The starting design is an 88-residue minibinder that lays two helices along a helical stretch of its target, cilia- and flagella-associated protein 141. All structures and effects on binding described here come from computation, not from experiment.

Target sequence: MSAEKMTKLEENLQRAVALKKTVDRWRNFHIHCMWQTTLDQRRNLFAALRMKDTKEQELALSNKQLLVVRQAALHELFEKEYQQYQQELNQMGKAFYEERL

Starting design: MSRAERIKRVTRRILRENIKVFKEFIRNFRRLIRIYRRNIREARAAGGGPEDQKKIAYNKSMIKIVKKPLKSSFESLRESRRLLRDVG

Backbone model:
């Protein structure tokens, strides 16, 4: 076995490991860059939502239709809950506990 | 298995994994550069006021910075493929 051949094999391994260490450095840098772009996108989204919310409040404060929209939304919510409640009652009525007993 | 064969096997495994990762980095860093270029286009379309000019300068700086790891990833990919051929 040649010492030169074994030294070459060990050098190639160390070079492969050194290239792998670059992976960790660039992975961390990439994550940082993506986090920064995500943070910017989130700030833009919050700004747009605040503008929409403010505009909706201003339009609604002096308008009778806000009360109608809110009542309609509450009515829709109550209708969904009532339908779900009736569905649960119907399922209990379809349960054949007496037939099993 | 001999020590030499164990070293070769481990070296090949590391290099094959590295090749996959460096290809991914090239794709990801190119994607980042596209994002930064889009941000520049949007800032110019917004009228180019003082805040828009700050966005343009920042995104141009980031493109310059990201080009370094992009070039490094290409060089590392080439070196990994060369080493894999040398190991056999």
């Amino acid at each position: 076995m040649s010492a030169e051949k074994m030294t070459k094999l060990e050098e190639n391994l160390q070079r492969a490991v050194a290239l792998k260490k670059t992976v960790d450095r660039w992975r961390n840098f990439h994550i940082h860059c993506m986090w920064q772009t995500t943070l910017d996108q989130r700030r833009n989204l919050f700004a747009a939502l605040r503008m929409k919310d403010t505009k909706e409040q201003e339009l609604a404060l002096s308008n009778k239709q806000l009360l109608v929209v809110r009542q309609a939304a509450l009515h829709e919510l109550f209708e969904k809950e009532y339908q779900q409640y009736q569905q649960e009652l119907n399922q209990m009525g379809k349960a054949f506990y007496e037939e099993r007993l | 298995m001999s020590r030499a064969e164990r070293i070769k096997r481990v070296t090949r495994r590391i290099l094959r994994e590295n090749i996959k990762v460096f290809k991914e980095f090239i794709r990801n860093f190119r994607r980042l550069i596209r994002i930064y270029r889009r941000n520049i286009r949007e800032a110019r379309a917004a009228g180019g006021g003082p805040e828009d000019q700050k966005k343009i300068a920042y995104n141009k700086s980031m493109i310059k910075i990201v080009k370094k790891p992009l070039k490094s990833s290409f060089e590392s990919l080439r070196e990994s493929r060369r080493l894999l051929r040398d190991v056999g």

The binder's first helix supplies most of the interface, running from a salt bridge between its Arg3 and target Glu10 to the packing of its Leu32 against target His30, Cys33 and Met34. The second helix covers target Trp26 and Phe29 and pairs its Glu79 with target Arg15. Each variant is made from and compared with the baseline, the best design up to that point.

Changing Val21 to Gly in the first helix is predicted to leave the binder holding the target more tightly. Valine rests on target Val23, which glycine hardly reaches. Binder Asn18 now packs against target Leu19 and Val23, and binder Phe22 against target Thr22, although binder Glu79 leaves Leu19. Removing the side chain may let its neighbours settle closer. This variant becomes the baseline.

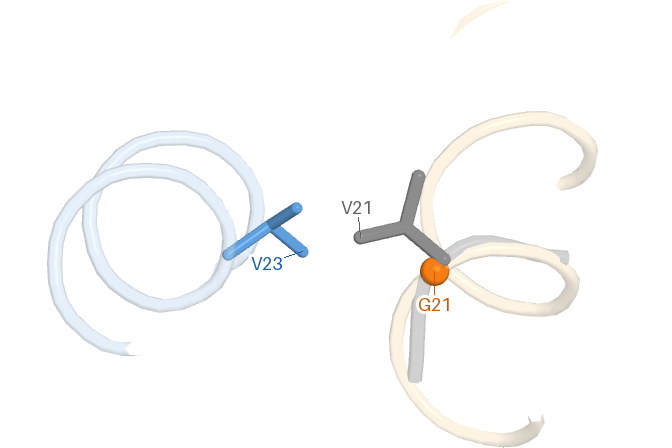
Binder Val21 to Gly beside target Val23, with the old side chain in gray, the new residue in orange and the target in blue. Throughout, dashed lines are the polar contacts of just the one model drawn; a bond that most other predictions lack is treated as absent in the text.

If the binder is given Phe22 to Tyr and Ser80 to Phe, it is expected to bind far worse. In the baseline, Phe22 lies against target Leu19, Thr22 and Val23, while Ser80, on the second helix, grazes Leu19. The variant has no reliable modelled position on the target, so crowding around Leu19 is only a conjecture. Neither change is kept.

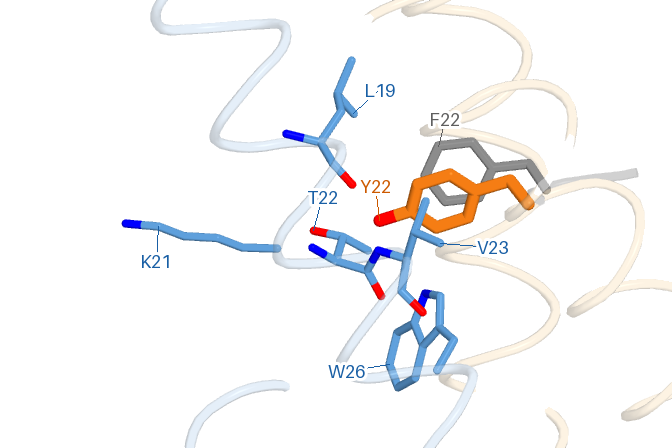
Binder Phe22 to Tyr, overlaid on the baseline pose near target Leu19, Thr22, Val23 and Trp26.

For Phe29 to Tyr with Ser80 to Ala, the predicted result is worse binding. Binder Tyr29 keeps the contacts with target Phe29 and His30 but loses Trp26, and Ala80 stays at the edge of target Leu19. New hydrogen bonds to target His30 and Thr37 apparently do not compensate. Disturbed aromatic packing is a plausible cause, though the changes are not separated, and both are dropped.

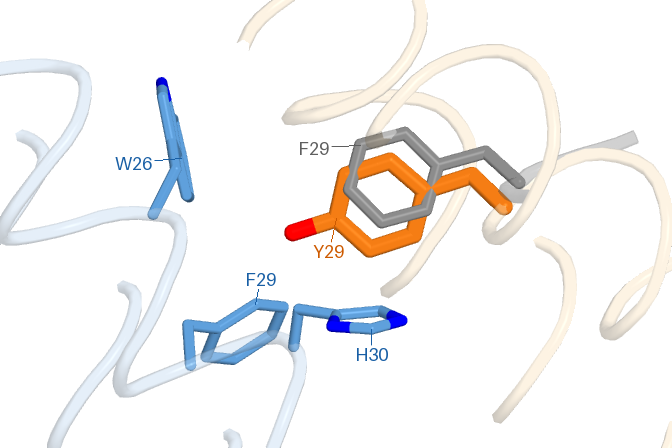
Binder Phe29 to Tyr with target Trp26, Phe29 and His30.

In the variant with Thr11 to Glu and Leu83 to Gln, the predicted interaction is greatly weakened. Binder Thr11 ordinarily meets target Asn12 and Leu13, and binder Leu83 lies along target Arg15. Both replacements are more polar and may suit these packed sites poorly, but no dependable structure of the complex emerges to show this. The baseline stands.

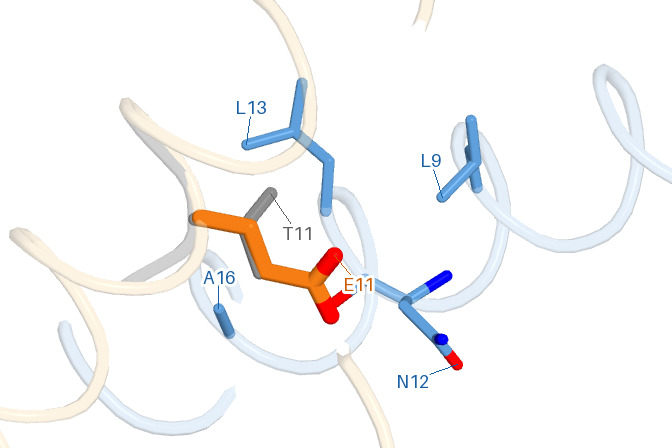
Binder Thr11 to Glu, overlaid on the baseline pose near target Leu9, Asn12, Leu13 and Ala16.

The Lys8 to Ile variant shows essentially unchanged predicted binding. Either side chain packs from the first helix against target Leu9, suggesting that lysine contributes through its hydrocarbon stem more than its charge. Lysine is retained.

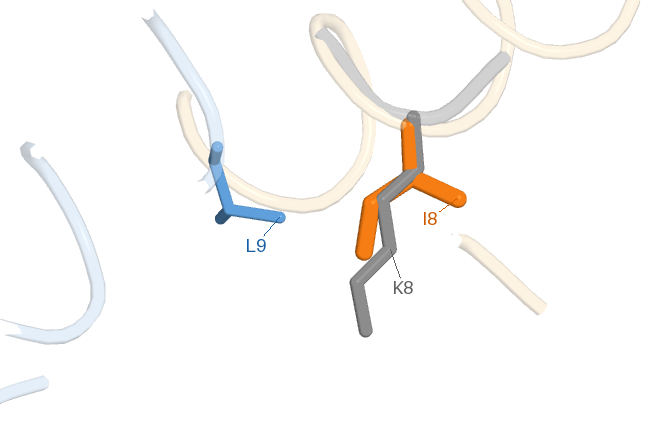
Binder Lys8 to Ile beside target Leu9.

Changing Ala43 to Leu is expected to leave binding about as tight as before. This first-helix position makes no lasting contact with the target as either residue, so the added nonpolar surface finds no partner there. The change is not adopted.

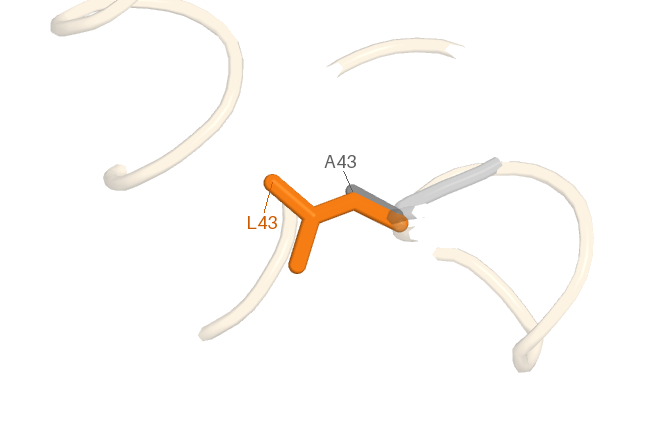
Binder Ala43 to Leu, with no target residue near enough to draw.

Given Phe22 to Tyr alone, the binder is predicted to bind worse. Tyrosine hydrogen-bonds to the backbone of target Leu19 and still touches Val23, but gives up the packing against Leu19 and Thr22, apparently a poor exchange. The loss is milder than when Ser80 to Phe accompanies it, implying that the latter adds harm in that pairing. Phe22 stays.

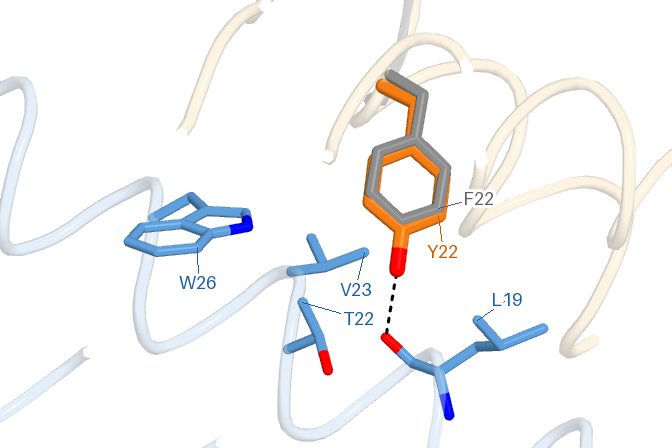
Binder Phe22 to Tyr among target Leu19, Thr22, Val23 and Trp26.

For Ile7 to Phe with Glu79 to Asp, the prediction is worse binding. Ile7 sits against target Leu9 and Leu13, whereas the ring meets target Met6 and Glu10 instead. Asp79, a carbon shorter than glutamate, loses the salt bridge to target Arg15. Either loss could be responsible, and neither change goes forward.

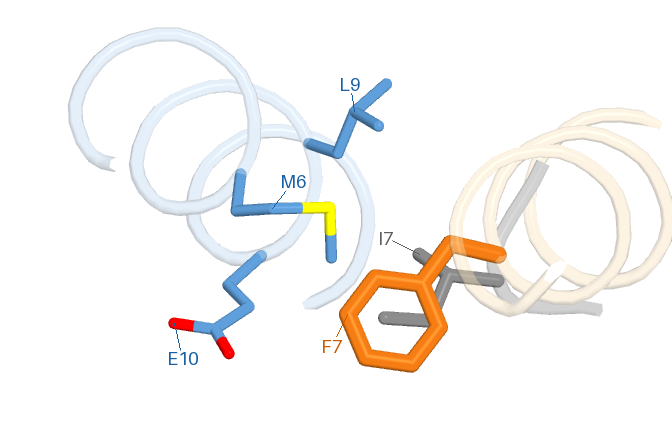
Binder Ile7 to Phe with target Met6, Leu9 and Glu10.

In the variant with Arg3 to His and Ile65 to Phe, the modelled interaction is roughly preserved. His3 trades the salt bridge with target Glu10 for contact with Met6, and Phe65, like isoleucine, rests on target Phe29. Hydrogen bonds to target Thr37 and Asp40 appear, while some packing on target Trp26, Phe29 and Cys33 disappears. These effects may cancel, and the baseline is unchanged.

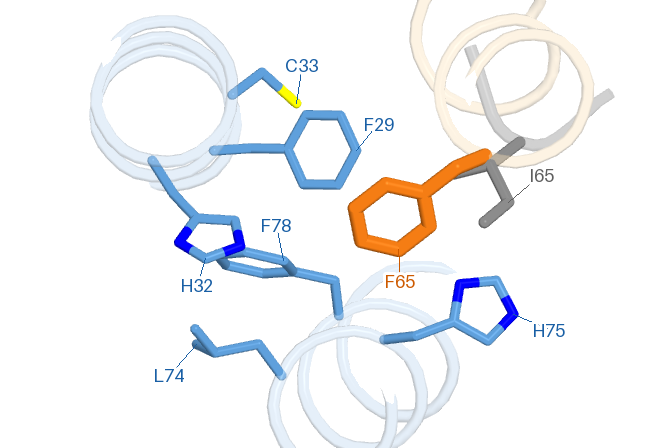
Binder Ile65 to Phe with nearby target residues, including Phe29, His32 and Cys33.

The Ile7 to Gln variant shows poorer predicted binding and is set aside. Glutamine still touches target Leu9 and Leu13, so the contacts alone do not explain the decline. A polar amide is presumably a poorer partner for these leucines than isoleucine is.

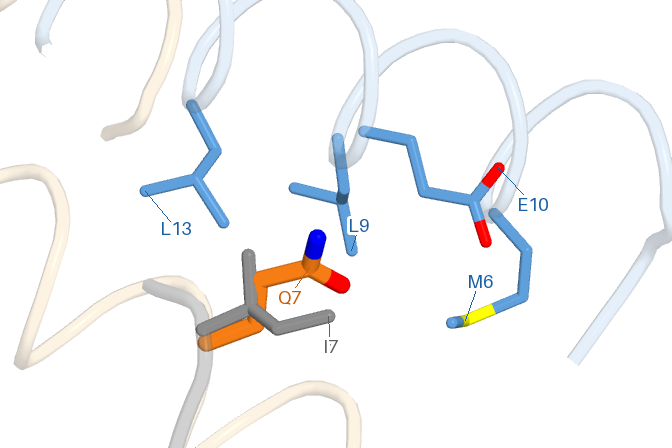
Binder Ile7 to Gln with target Met6, Leu9, Glu10 and Leu13.

Changing Ala4 to Leu is predicted to loosen binding. Alanine, near the start of the first helix, only brushes target Met1, Met6 and Leu9. Leucine packs against Met1 and Leu9, but binder Ile7 loses target Leu13, so the extra bulk may displace a more useful contact. Alanine remains.

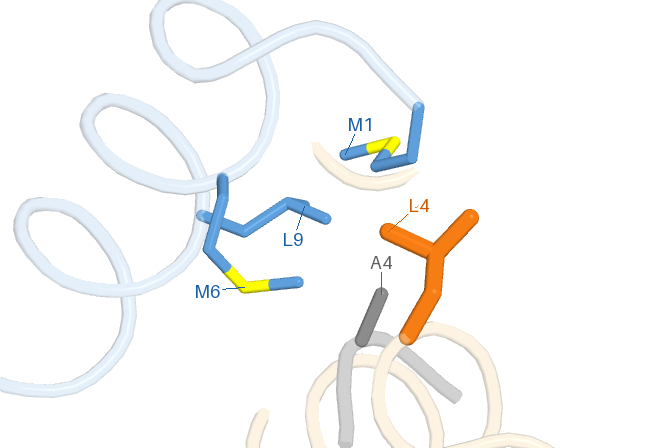
Binder Ala4 to Leu with target Met1, Met6 and Leu9.

If the binder is given Lys8 to Gln, it is expected to bind much as before. Glutamine maintains the contact with target Leu9, as isoleucine does, so this position seems to accept charged, polar and nonpolar side chains alike. The baseline keeps lysine.

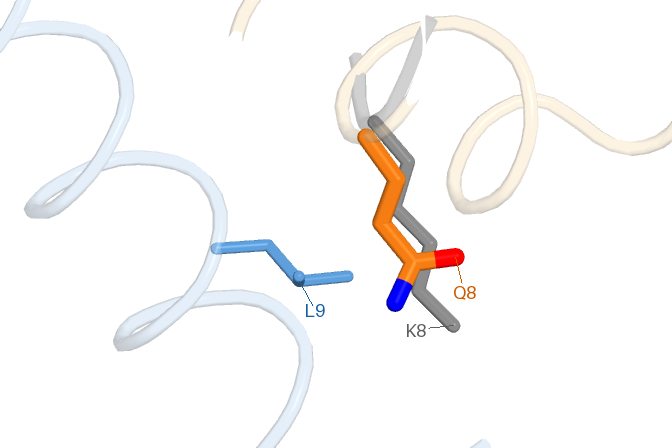
Binder Lys8 to Gln beside target Leu9.

For Phe22 to Lys, the expected result is worse binding. Lysine hydrogen-bonds to target Thr22 but forfeits the ring's packing on Leu19, Thr22 and Val23. A new salt bridge from binder Glu17 to target Lys20 does not rescue the variant, which is discarded. As with tyrosine, a hydrogen bond seems unable to replace nonpolar coverage here.

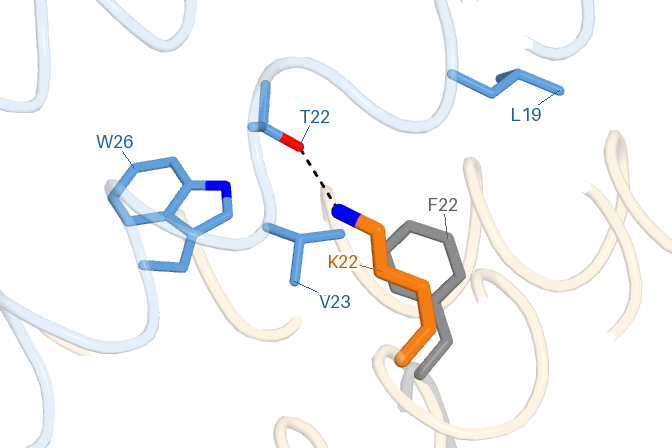
Binder Phe22 to Lys among target Leu19, Thr22, Val23 and Trp26.

In the variant with Lys55 to Arg and Asp86 to Glu, the predicted interaction is strengthened. The original residues, at opposite ends of the second helix, only skim target Asn44 and Asn12, respectively. Arg55 forms a salt bridge with target Asp40 and lies against Asn44, while Glu86 pairs with target Lys8. Binder Tyr36 also engages target Thr37, and binder Tyr58 meets Asp40. Longer reach with the same charge may explain the gain, though neither change can be credited alone. Both enter the baseline.

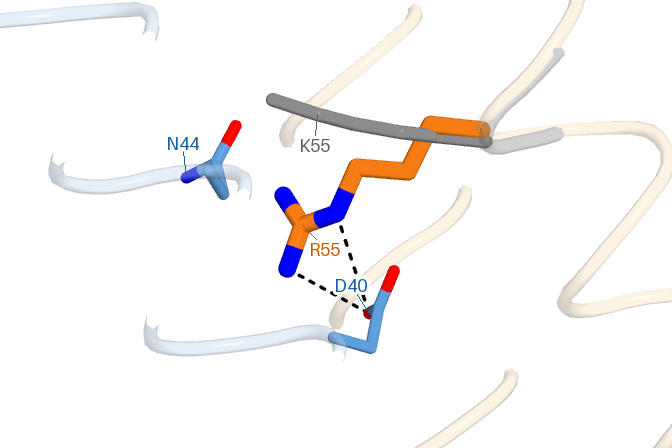
Binder Lys55 to Arg with target Asp40 and Asn44.

The variant with Leu15 to Met and Asn59 to Tyr shows about the same computed binding. Met15 keeps leucine's contact with target Ala16 and adds Leu19, while Tyr59, like asparagine, stays on the fringe of target Asp40. The hydrogen bond to target Thr37 and some packing on Asp40 and Asn44 are lost, perhaps offsetting the addition. The pair is not carried forward.

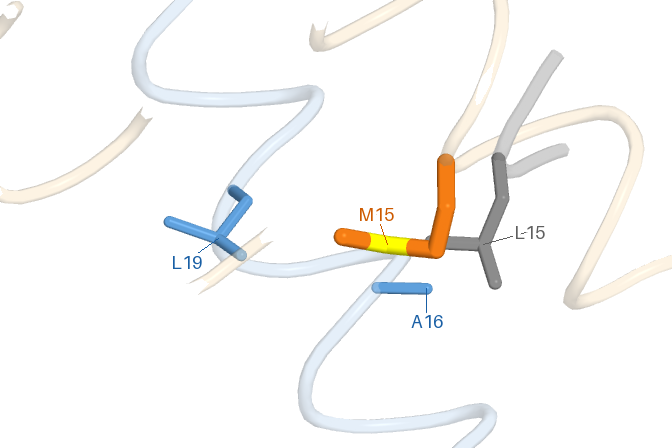
Binder Leu15 to Met with target Ala16 and Leu19.

Together, Ala4 to Ile and Ser73 to Asn are expected to leave the binder less tightly bound. Position 4 moves from target Met1 to Met6 and Leu9. Asn73 presses on target Trp26, which serine scarcely touches, and binder Ser72 loses its hydrogen bond to that tryptophan. A penalty for bulk at position 4 would agree with the leucine variant, but either change may contribute. Both are dropped.

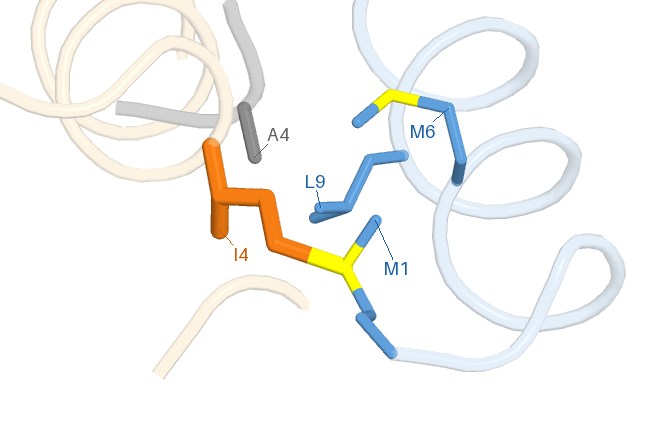
Binder Ala4 to Ile with target Met1, Met6 and Leu9.

Given Phe22 to Gln and Pro69 to Ser, the binder is predicted to bind worse. Of the ring's partners, Gln22 retains only target Val23. Ser69 covers target Trp26 and Phe29 as proline does, but the hydrogen bonds to target Trp26 and Thr37 disappear. The result fits the other replacements of Phe22, although Ser69 may share the blame. The baseline holds.

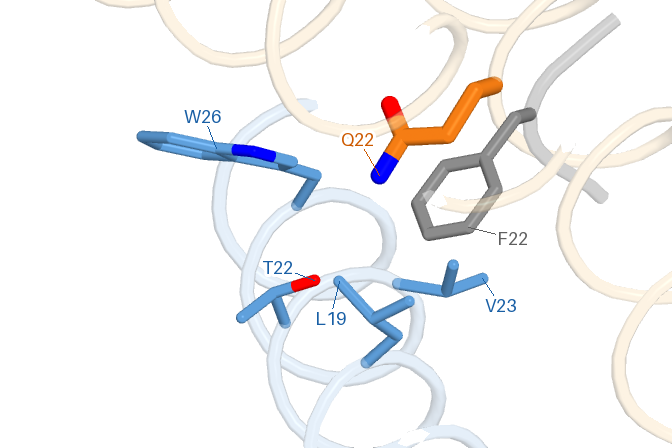
Binder Phe22 to Gln among target Leu19, Thr22, Val23 and Trp26.

For Phe25 to Leu with Ser80 to Ala, the computed result is better binding. Leu25 touches target Val23, Trp26 and Arg27 just as phenylalanine does, and Ala80 remains marginal to target Leu19. Binder Glu24 gains a salt bridge to Arg27, and binder Glu79 regains Leu19. The smaller leucine may give Arg27 room to pair, but neither change is tested alone. Both are kept.

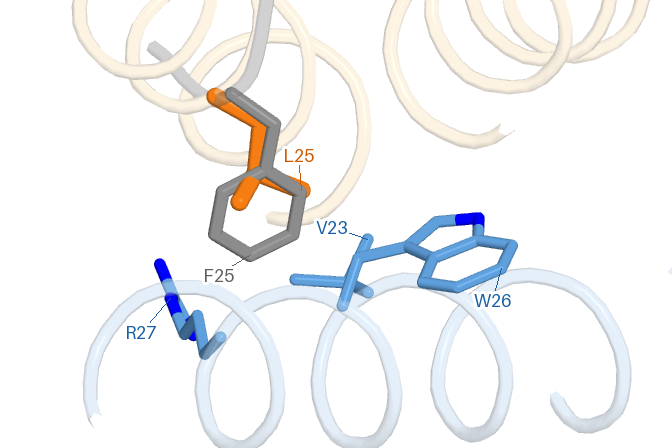
Binder Phe25 to Leu with target Val23, Trp26 and Arg27.

The best design overall carries Val21 to Gly, Phe25 to Leu, Lys55 to Arg, Ser80 to Ala and Asp86 to Glu. It is predicted to bind far better than the starting design, and its interface is modelled with confidence.

Final design: MSRAERIKRVTRRILRENIKGFKELIRNFRRLIRIYRRNIREARAAGGGPEDQKRIAYNKSMIKIVKKPLKSSFESLREARRLLREVG

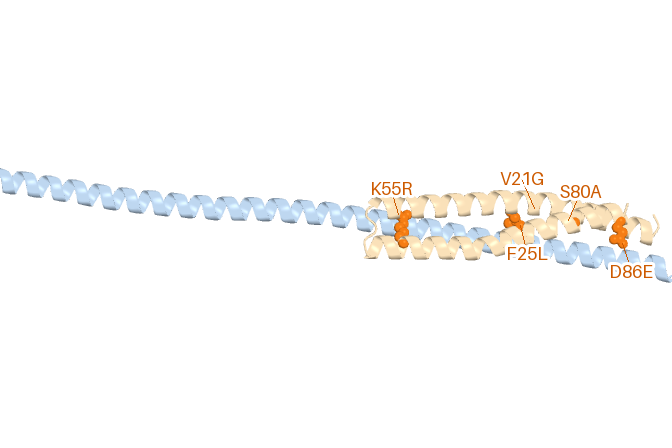
The final complex, with the target in pale blue, the binder in pale orange and side chains that differ from the start as orange spheres.

For this target, the predictions favor a binder whose first helix presents a closely fitted, largely nonpolar face. Binder Ile7 covers target Leu9 and Leu13, binder Phe22 covers target Leu19, Thr22 and Val23, and binder Leu25 and Phe29 both meet target Trp26. Phe22 has the most support, since every variant that replaces it fares worse. Small residues are preferred at binder positions 4 and 21, whereas positions 8 and 43 tolerate the replacements tried.

Around this core, the predictions favor charged side chains long enough to reach their partners: binder Glu24, Arg55, Glu79 and Glu86 pair with target Arg27, Asp40, Arg15 and Lys8, respectively, though no bridge is tested in isolation. Binder Asn18, Tyr36 and Ser72 add hydrogen bonds. The predictions disfavor polar groups at binder positions 7 and 22 and added bulk at position 4. On the weaker evidence of paired changes, they also disfavor a large ring at position 80 and greater polarity at positions 11, 29 and 83.